# Designing a nanobody against Pcc1

An arginine on a helix of the target met the starting nanobody in several ways at once: through packing, a hydrogen bond and a salt bridge. The target was the transcription factor Pcc1 from Candidatus Bathyarchaeota. All structures were computed, and every statement about binding is a prediction drawn from a modelled interface, not a measurement.

Target sequence: MRKKFLVDAKVSMDIGSKIKAEKIVEALRLEAKSMSTLRFKVLLRRKGRKILIIFKSSDLSALRSSINSFCRWVNMLRNVLDTLG

Starting nanobody: QVQLQESGGGSVQAGGSLKLSCAASGRTFSSYDIGWFRQAPGQDREFVATISGSGIEIYADSVKGRFTISRDNAKNTGYLQMNSLKPEDTAVYYCAATRRRYGIKAEEYDYWGQGTQVTVSS

A model of the two together, with the target as the first chain:
């Protein structure tokens, strides 16, 4: 049934540290998997010191909500990791 | 108010590349999402890509992997790099701007350029 999504959204976030980026990707990997549905996929990758989040969606409301949620979660985790040093 | 002017259109053979520019006037460029739409003769205006002020990129499925949207807020300019062009990419390409977030529909965009023609021959 699911052959095509309407849009791809791409978020690139510079974490500034490969180690911190790895920790954030690992911390959110299961959340990304659990949010994926027939109409919505989230792919989460590290490239160097950056995190790349790709959203594939046929549901614009879910897309906007998910972009906002993931960006908030990445920023929260980055702040925690920066505080712990 | 923002005024938009596209440039960089032209003719190219299939498989070729073009880079479109969208020059904006106004000091609040970074607060706008910048979108690209296209319209072929006899067709409705079609969403191509949008980039938010913070750099979030959204692409129509038909252009993902071939087109790259970008912006330079210091130059008040948006860009659309179009690679691996196909004859079905032939259209007038419009740059558009909005303060709404993540718009993929033409009615979500408040300001429009005059368009630039892109022609891809086989």
């Amino acid at each position: 049934m699911r052959k095509k999504f309407l849009v791809d959204a791409k978020v690139s976030m510079d974490i500034g540290s490969k180690i911190k980026a790895e920790k954030i990707v690992e911390a959110l990997r299961l959340e990304a998997k659990s949010m994926s549905t027939l109409r919505f996929k989230v792919l989460l990758r590290r490239k160097g010191r950056k995190i790349l989040i790709i959203f594939k969606s046929s549901d614009l409301s879910a897309l906007r909500s998910s972009i906002n949620s993931f960006c908030r979660w990445v920023n929260m985790l980055r702040n925690v990791l920066d505080t712990l040093g | 108010q923002v005024q938009l002017q596209e440039s960089g259109g032209g003719s190219v053979q299939a498989g070729g590349s073009l880079k479109l520019s969208c020059a904006a006037s106004g000091r609040t460029f970074s607060s706008y999402d910048i979108g690209w739409f296209r319209q072929a003769p006899g067709q409705d205006r079609e969403f191509v890509a949008t980039i938010s002020g913070s750099g979030i990129e959204i692409y129509a499925d038909s252009v993902k992997g071939r087109f790259t949207i970008s912006r330079d807020n210091a130059k008040n300019t948006g860009y659309l790099q179009m690679n691996s062009l196909k004859p079905e990419d032939t259209a007038v390409y419009y740059c558009a701007a909005t303060r709404r977030r993540y718009g993929i529909k033409a009615e979500e965009y408040d300001y429009w350029g005059q368009g630039t023609q892109v022609t891809v021959s086989s």

Numbering runs sequentially along each chain rather than by an antibody scheme. The binder's CDR2 lay along a target strand, making backbone hydrogen bonds with D8 and K10, while its CDR3 faced the helix carrying that arginine, R64.

## Trial 1: I58F, R101P and Y102T

In CDR2, I58 packed against target V7 and A9. In CDR3, R101 grazed target R64 and N68, while Y102 lay against R64 and I67 and hydrogen-bonded to both R64 and N68. The triple variant was predicted to bind far less tightly than the starting design, which remained the running best. No reliable pose emerged. Crowding at 58, a stiffened loop or the missing ring at 102 could each have contributed.

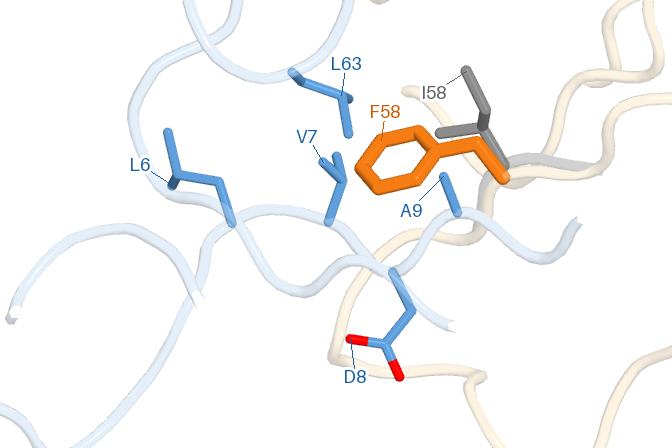
I58F near target V7, A9 and L63, with the old side chain in gray, the new one in orange and target residues in blue. In every panel, a dashed line is a polar contact in that particular model; only those that persist from model to model count as bonds in the text.

## Trial 2: R101F and Y102G

These substitutions replaced the lightly engaged R101 and removed the side chain that Y102 laid on target R64 and I67. With this pair, predicted binding weakened sharply, and neither was kept. The complex could not be modelled confidently, suggesting that a ring at 101 could not stand in for one at 102.

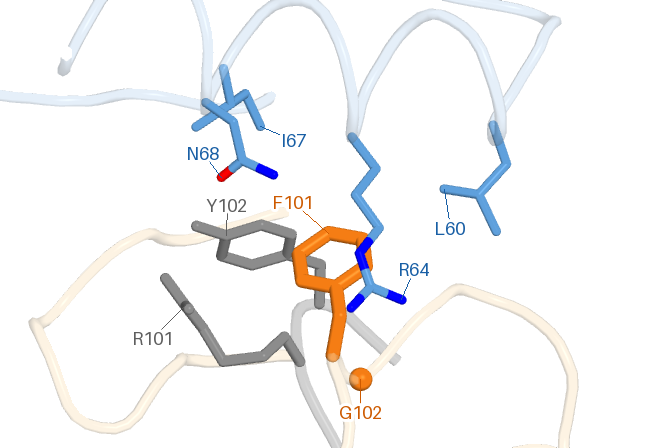
R101F and Y102G beside target L60, R64, I67 and N68.

## Trial 3: E57M and Y102F

Binder E57 met target K10 through a backbone hydrogen bond, packing and a salt bridge, and Y102 hydrogen-bonded to target N68. Computed binding went steeply down, and the pair was discarded. The variant had no dependable placement. It gave up a charge and a hydroxyl together, so neither could be singled out.

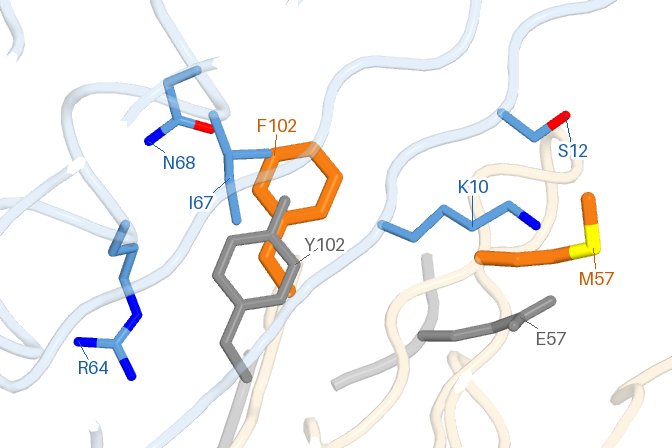
E57M and Y102F with target K10, R64, I67 and N68.

## Trial 4: E57N and I58N

Asparagines replaced E57, the partner of target K10, and I58, which rested on target V7 and A9. The predicted verdict was a heavy loss, so the starting design stood. The pose was uncertain, but a polar amide would plausibly be a poor match for the nonpolar patch facing 58.

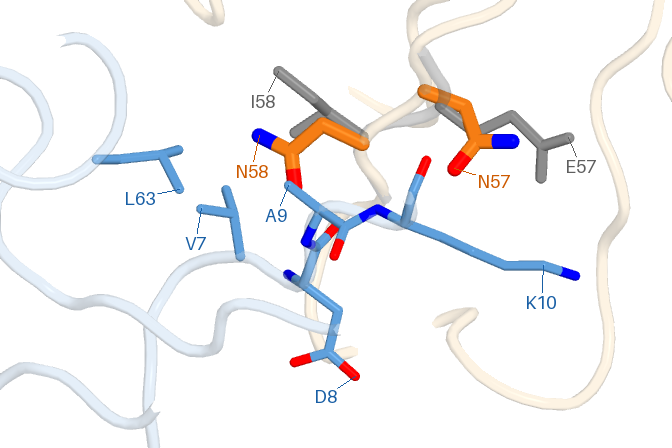
E57N and I58N along target V7, D8, A9 and K10.

## Trial 5: E57Y, I58V and Y59R

E57 and I58 changed again, now with Y59, whose backbone hydrogen-bonded to that of target D8. This variant was expected to bind more tightly and became the running best.

Y57 kept the backbone bond and packing with target K10, without the salt bridge. V58 touched target L63 as well as V7 and A9. R59 kept its backbone bond to D8 and added packing and a salt bridge there. Elsewhere, binder D61 gained packing on target L6, R101 gained a backbone hydrogen bond to target R64, and Y102 lost its bond to target N68. A closer fit along the strand may explain the gain, though no single substitution could be credited.

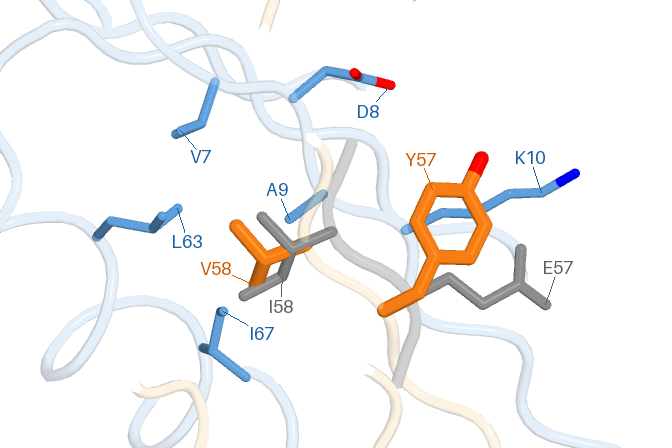
E57Y and I58V near target V7, A9, K10 and L63.

## Trial 6: Y102W and G103Q

Y102 still lay on target R64 and I67, and G103 only brushed R64. With both enlarged, modelled binding fell greatly, and the running best was unchanged. No trustworthy complex was obtained. Tryptophan may have been too bulky, or glutamine unsuited to this part of the loop.

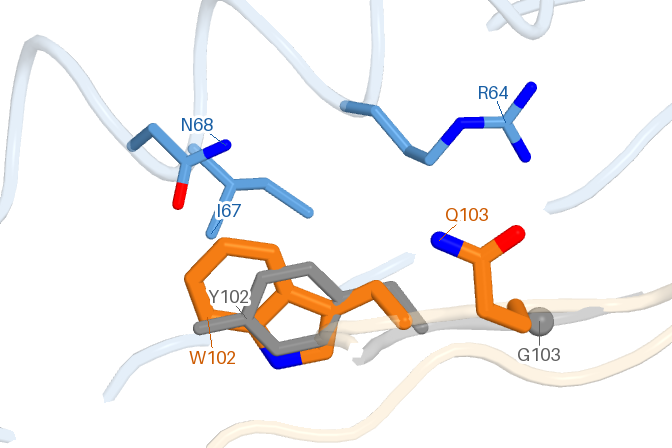
Y102W and G103Q facing target R64, I67 and N68.

## Trial 7: I56L and G103Q

Binder I56 bridged the target's strand and helix by packing on V11 and I67, while G103 sat at the edge of R64. Predicted binding dropped a long way, and both substitutions were set aside. The placement was unreliable. Leucine branches differently from isoleucine and may have fitted poorly, but G103Q, shared with the previous trial, was also a suspect.

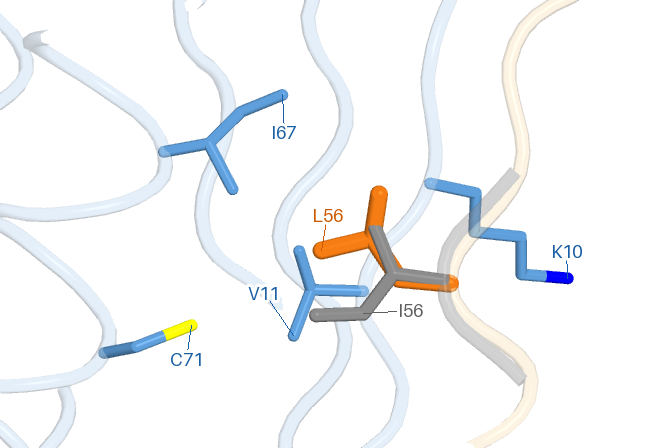
I56L among target K10, V11, I67 and C71.

## Trial 8: A106V

A106, in CDR3, had no persistent contact with the target. The computed verdict was neutral, and the substitution was not adopted. Valine made no lasting contact either, consistent with a position outside the interface.

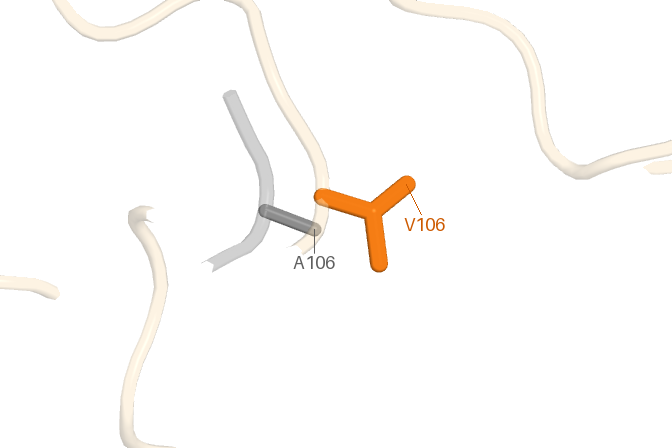
A106V, with no target residue near enough to be drawn.

## Trial 9: G103Y

G103, lacking a side chain, made only marginal contact with target R64. The G103Y variant was predicted to bind more tightly and became the running best. Y103 packed on R64, while binder R101 lost its backbone hydrogen bond and binder E108 its salt bridge to that arginine. An aromatic ring can lie against arginine's long chain and flat charged tip, and this packing apparently outweighed the lost polar contacts.

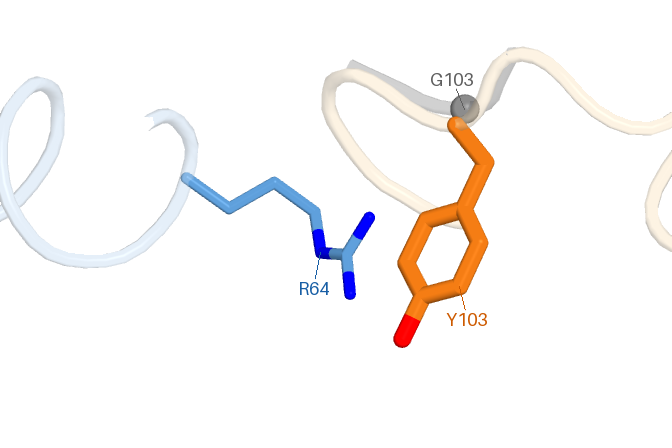
G103Y beside target R64.

## Trial 10: R59K

Binder R59 held target D8 by a backbone hydrogen bond, packing and a salt bridge. With lysine there, predicted binding weakened greatly, so arginine stayed. No convincing pose was found. Positive charge alone was evidently insufficient, perhaps because lysine lacks arginine's broad, flat hydrogen-bonding group.

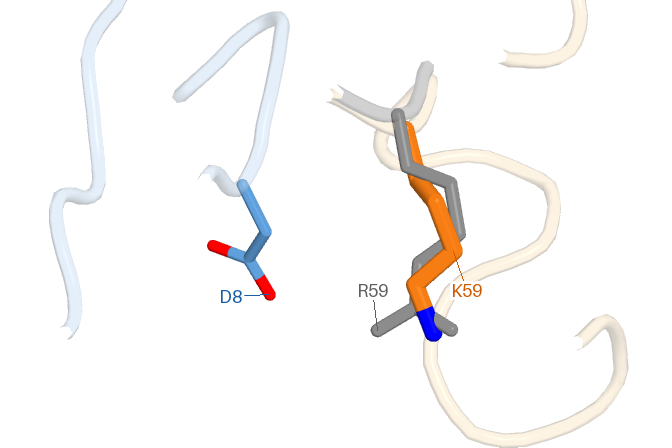
R59K opposite target D8.

## Trial 11: R59H

Histidine next replaced the arginine paired with target D8. Expected binding went far down, and the substitution was rejected. The model gave no firm placement. Histidine is shorter and mostly uncharged, but since tyrosine had supported a pose in the starting design, reach may have mattered as well as charge.

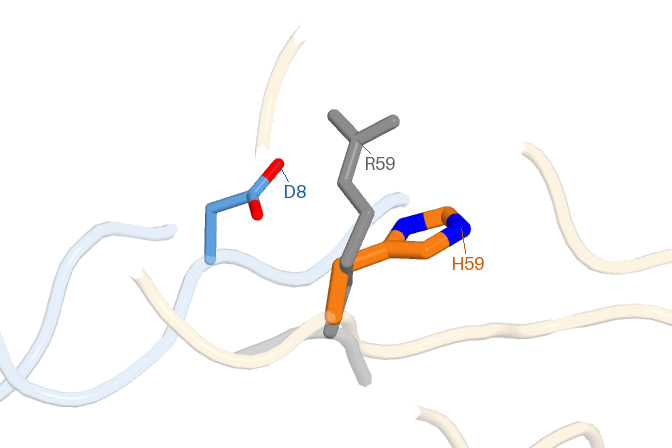
R59H next to target D8.

## Trial 12: R59L, Y103Q and I104Y

R59 paired with target D8, Y103 covered target R64, and I104 packed on target L60. The predicted verdict was a large loss, and none was retained. The binder's position could not be established. With strand and helix contacts altered together, the cause could not be assigned.

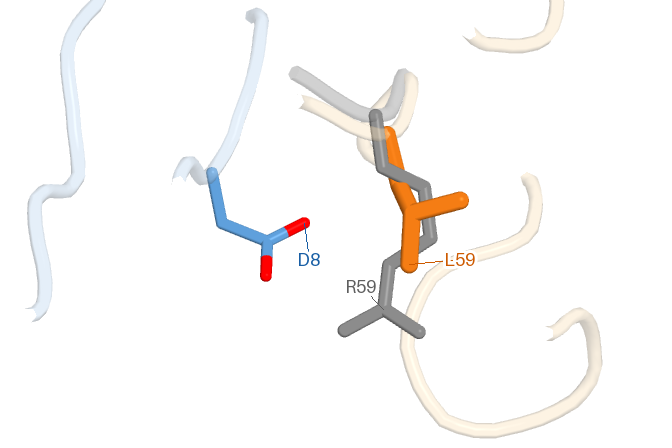
R59L near target D8.

## Trial 13: K105T and A106V

Neither of these CDR3 residues touched the target consistently. The double variant was expected to bind more tightly and became the running best. T105 and V106 also lacked stable contacts, so contacts did not explain the gain. A106V alone had been neutral in an earlier design, which pointed to K105T or the combination, perhaps acting through loop shape.

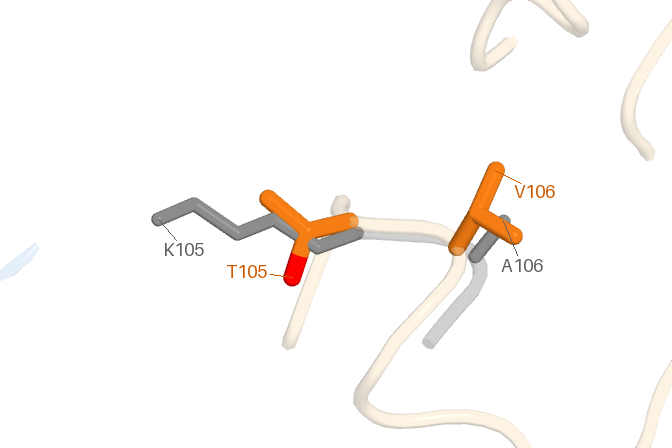
K105T and A106V, with no target residue within drawing distance.

## Trial 14: I56Y, R59Q and Y103W

Binder I56 sat against target V11 and I67, R59 against D8, and Y103 against R64. With these three replaced, computed binding declined sharply, and the running best stood. The pose was unresolved. Larger side chains at 56 and 103 might have crowded the interface, but removing R59 could have been enough.

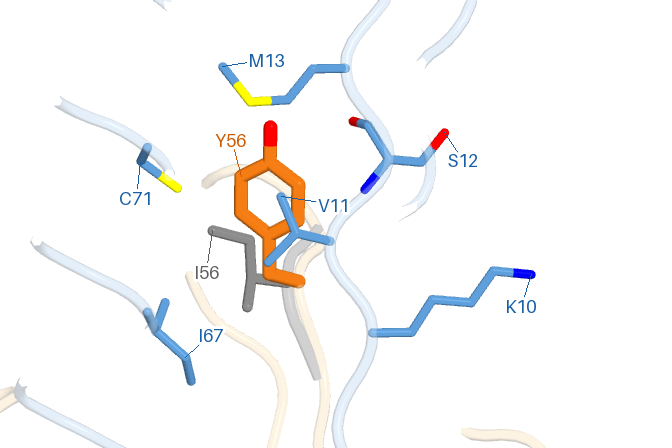
I56Y near target V11, M13, I67 and C71.

## Trial 15: R59N and Y102R

R59 formed the salt bridge to target D8, and Y102 packed on target R64 and I67. Modelled binding dropped steeply, and the pair was not carried forward. No credible arrangement resulted. Asparagine offered less reach and no charge, while arginine at 102 may have been repelled by target R64.

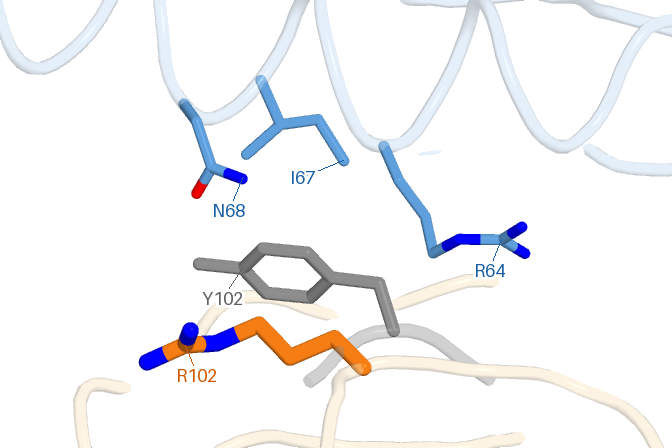
Y102R beside target R64, I67 and N68.

## Trial 16: R59S and I104E

These substitutions replaced the partner of target D8 and the isoleucine resting on target L60. The predicted verdict was a severe loss, and both were dropped. The complex remained ill-defined. Serine was probably too short to engage D8's side chain, and glutamate would put a charge against nonpolar L60.

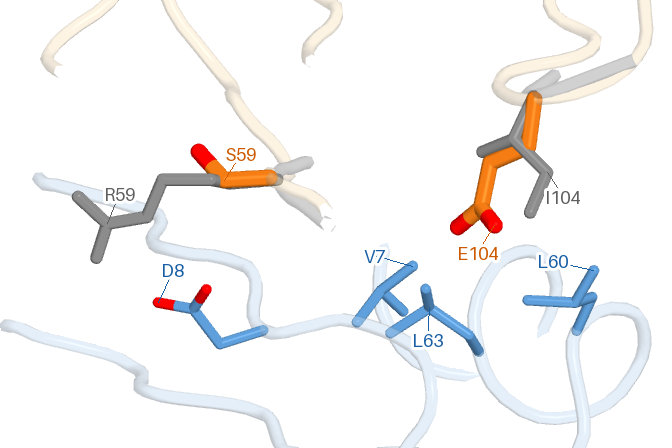
R59S and I104E with target V7, D8, L60 and L63.

## Trial 17: Y57W and R101N

Y57 packed on target K10 and bonded to its backbone, while R101 just skimmed target R64. This variant was predicted to bind more tightly and became the running best. W57 kept the backbone bond and spread across target D8, A9 and K10, whereas N101 remained peripheral. Broader coverage of the strand was a plausible reason, although removing a positive charge near R64 may also have helped.

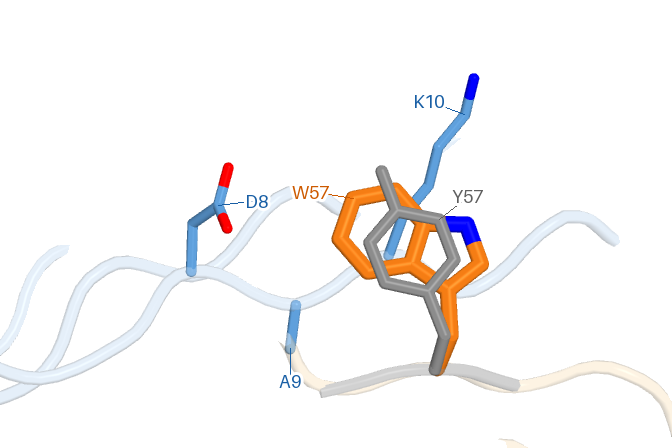
Y57W over target D8, A9 and K10.

## What the target favored

The overall best design came from trial 17 and carried E57W, I58V, Y59R, R101N, G103Y, K105T and A106V. Its interface was confidently modelled, and its predicted binding was far better than the starting design's.

Final nanobody: QVQLQESGGGSVQAGGSLKLSCAASGRTFSSYDIGWFRQAPGQDREFVATISGSGIWVRADSVKGRFTISRDNAKNTGYLQMNSLKPEDTAVYYCAATRRNYYITVEEYDYWGQGTQVTVSS

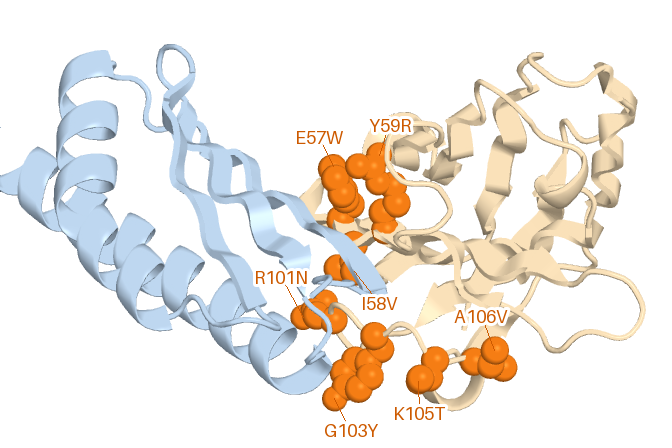
The whole final complex, with the target in pale blue, the binder in pale orange and the side chains that differ from the start as orange spheres.

Along the target strand, the predictions favored backbone pairing of binder 57, 59 and 61 with target K10, D8 and L6. The preferred side chains were a large aromatic at 57, a compact hydrophobe at 58 against target V7, A9 and L63, and arginine at 59 for target D8. Binder I56 linked strand and helix through target V11 and I67.

On the helix, the predictions favored tyrosines at binder 102 and 103 against target R64, with Y102 also covering I67, and isoleucine at 104 against target L60. Salt bridges to target K10 and R64 appeared dispensable.

The clearest thing to avoid was exchanging R59, even for lysine. Replacing I56, Y102 or I104, or placing phenylalanine or asparagine at 58 or glutamine at 103, also accompanied large predicted losses, though always alongside other substitutions.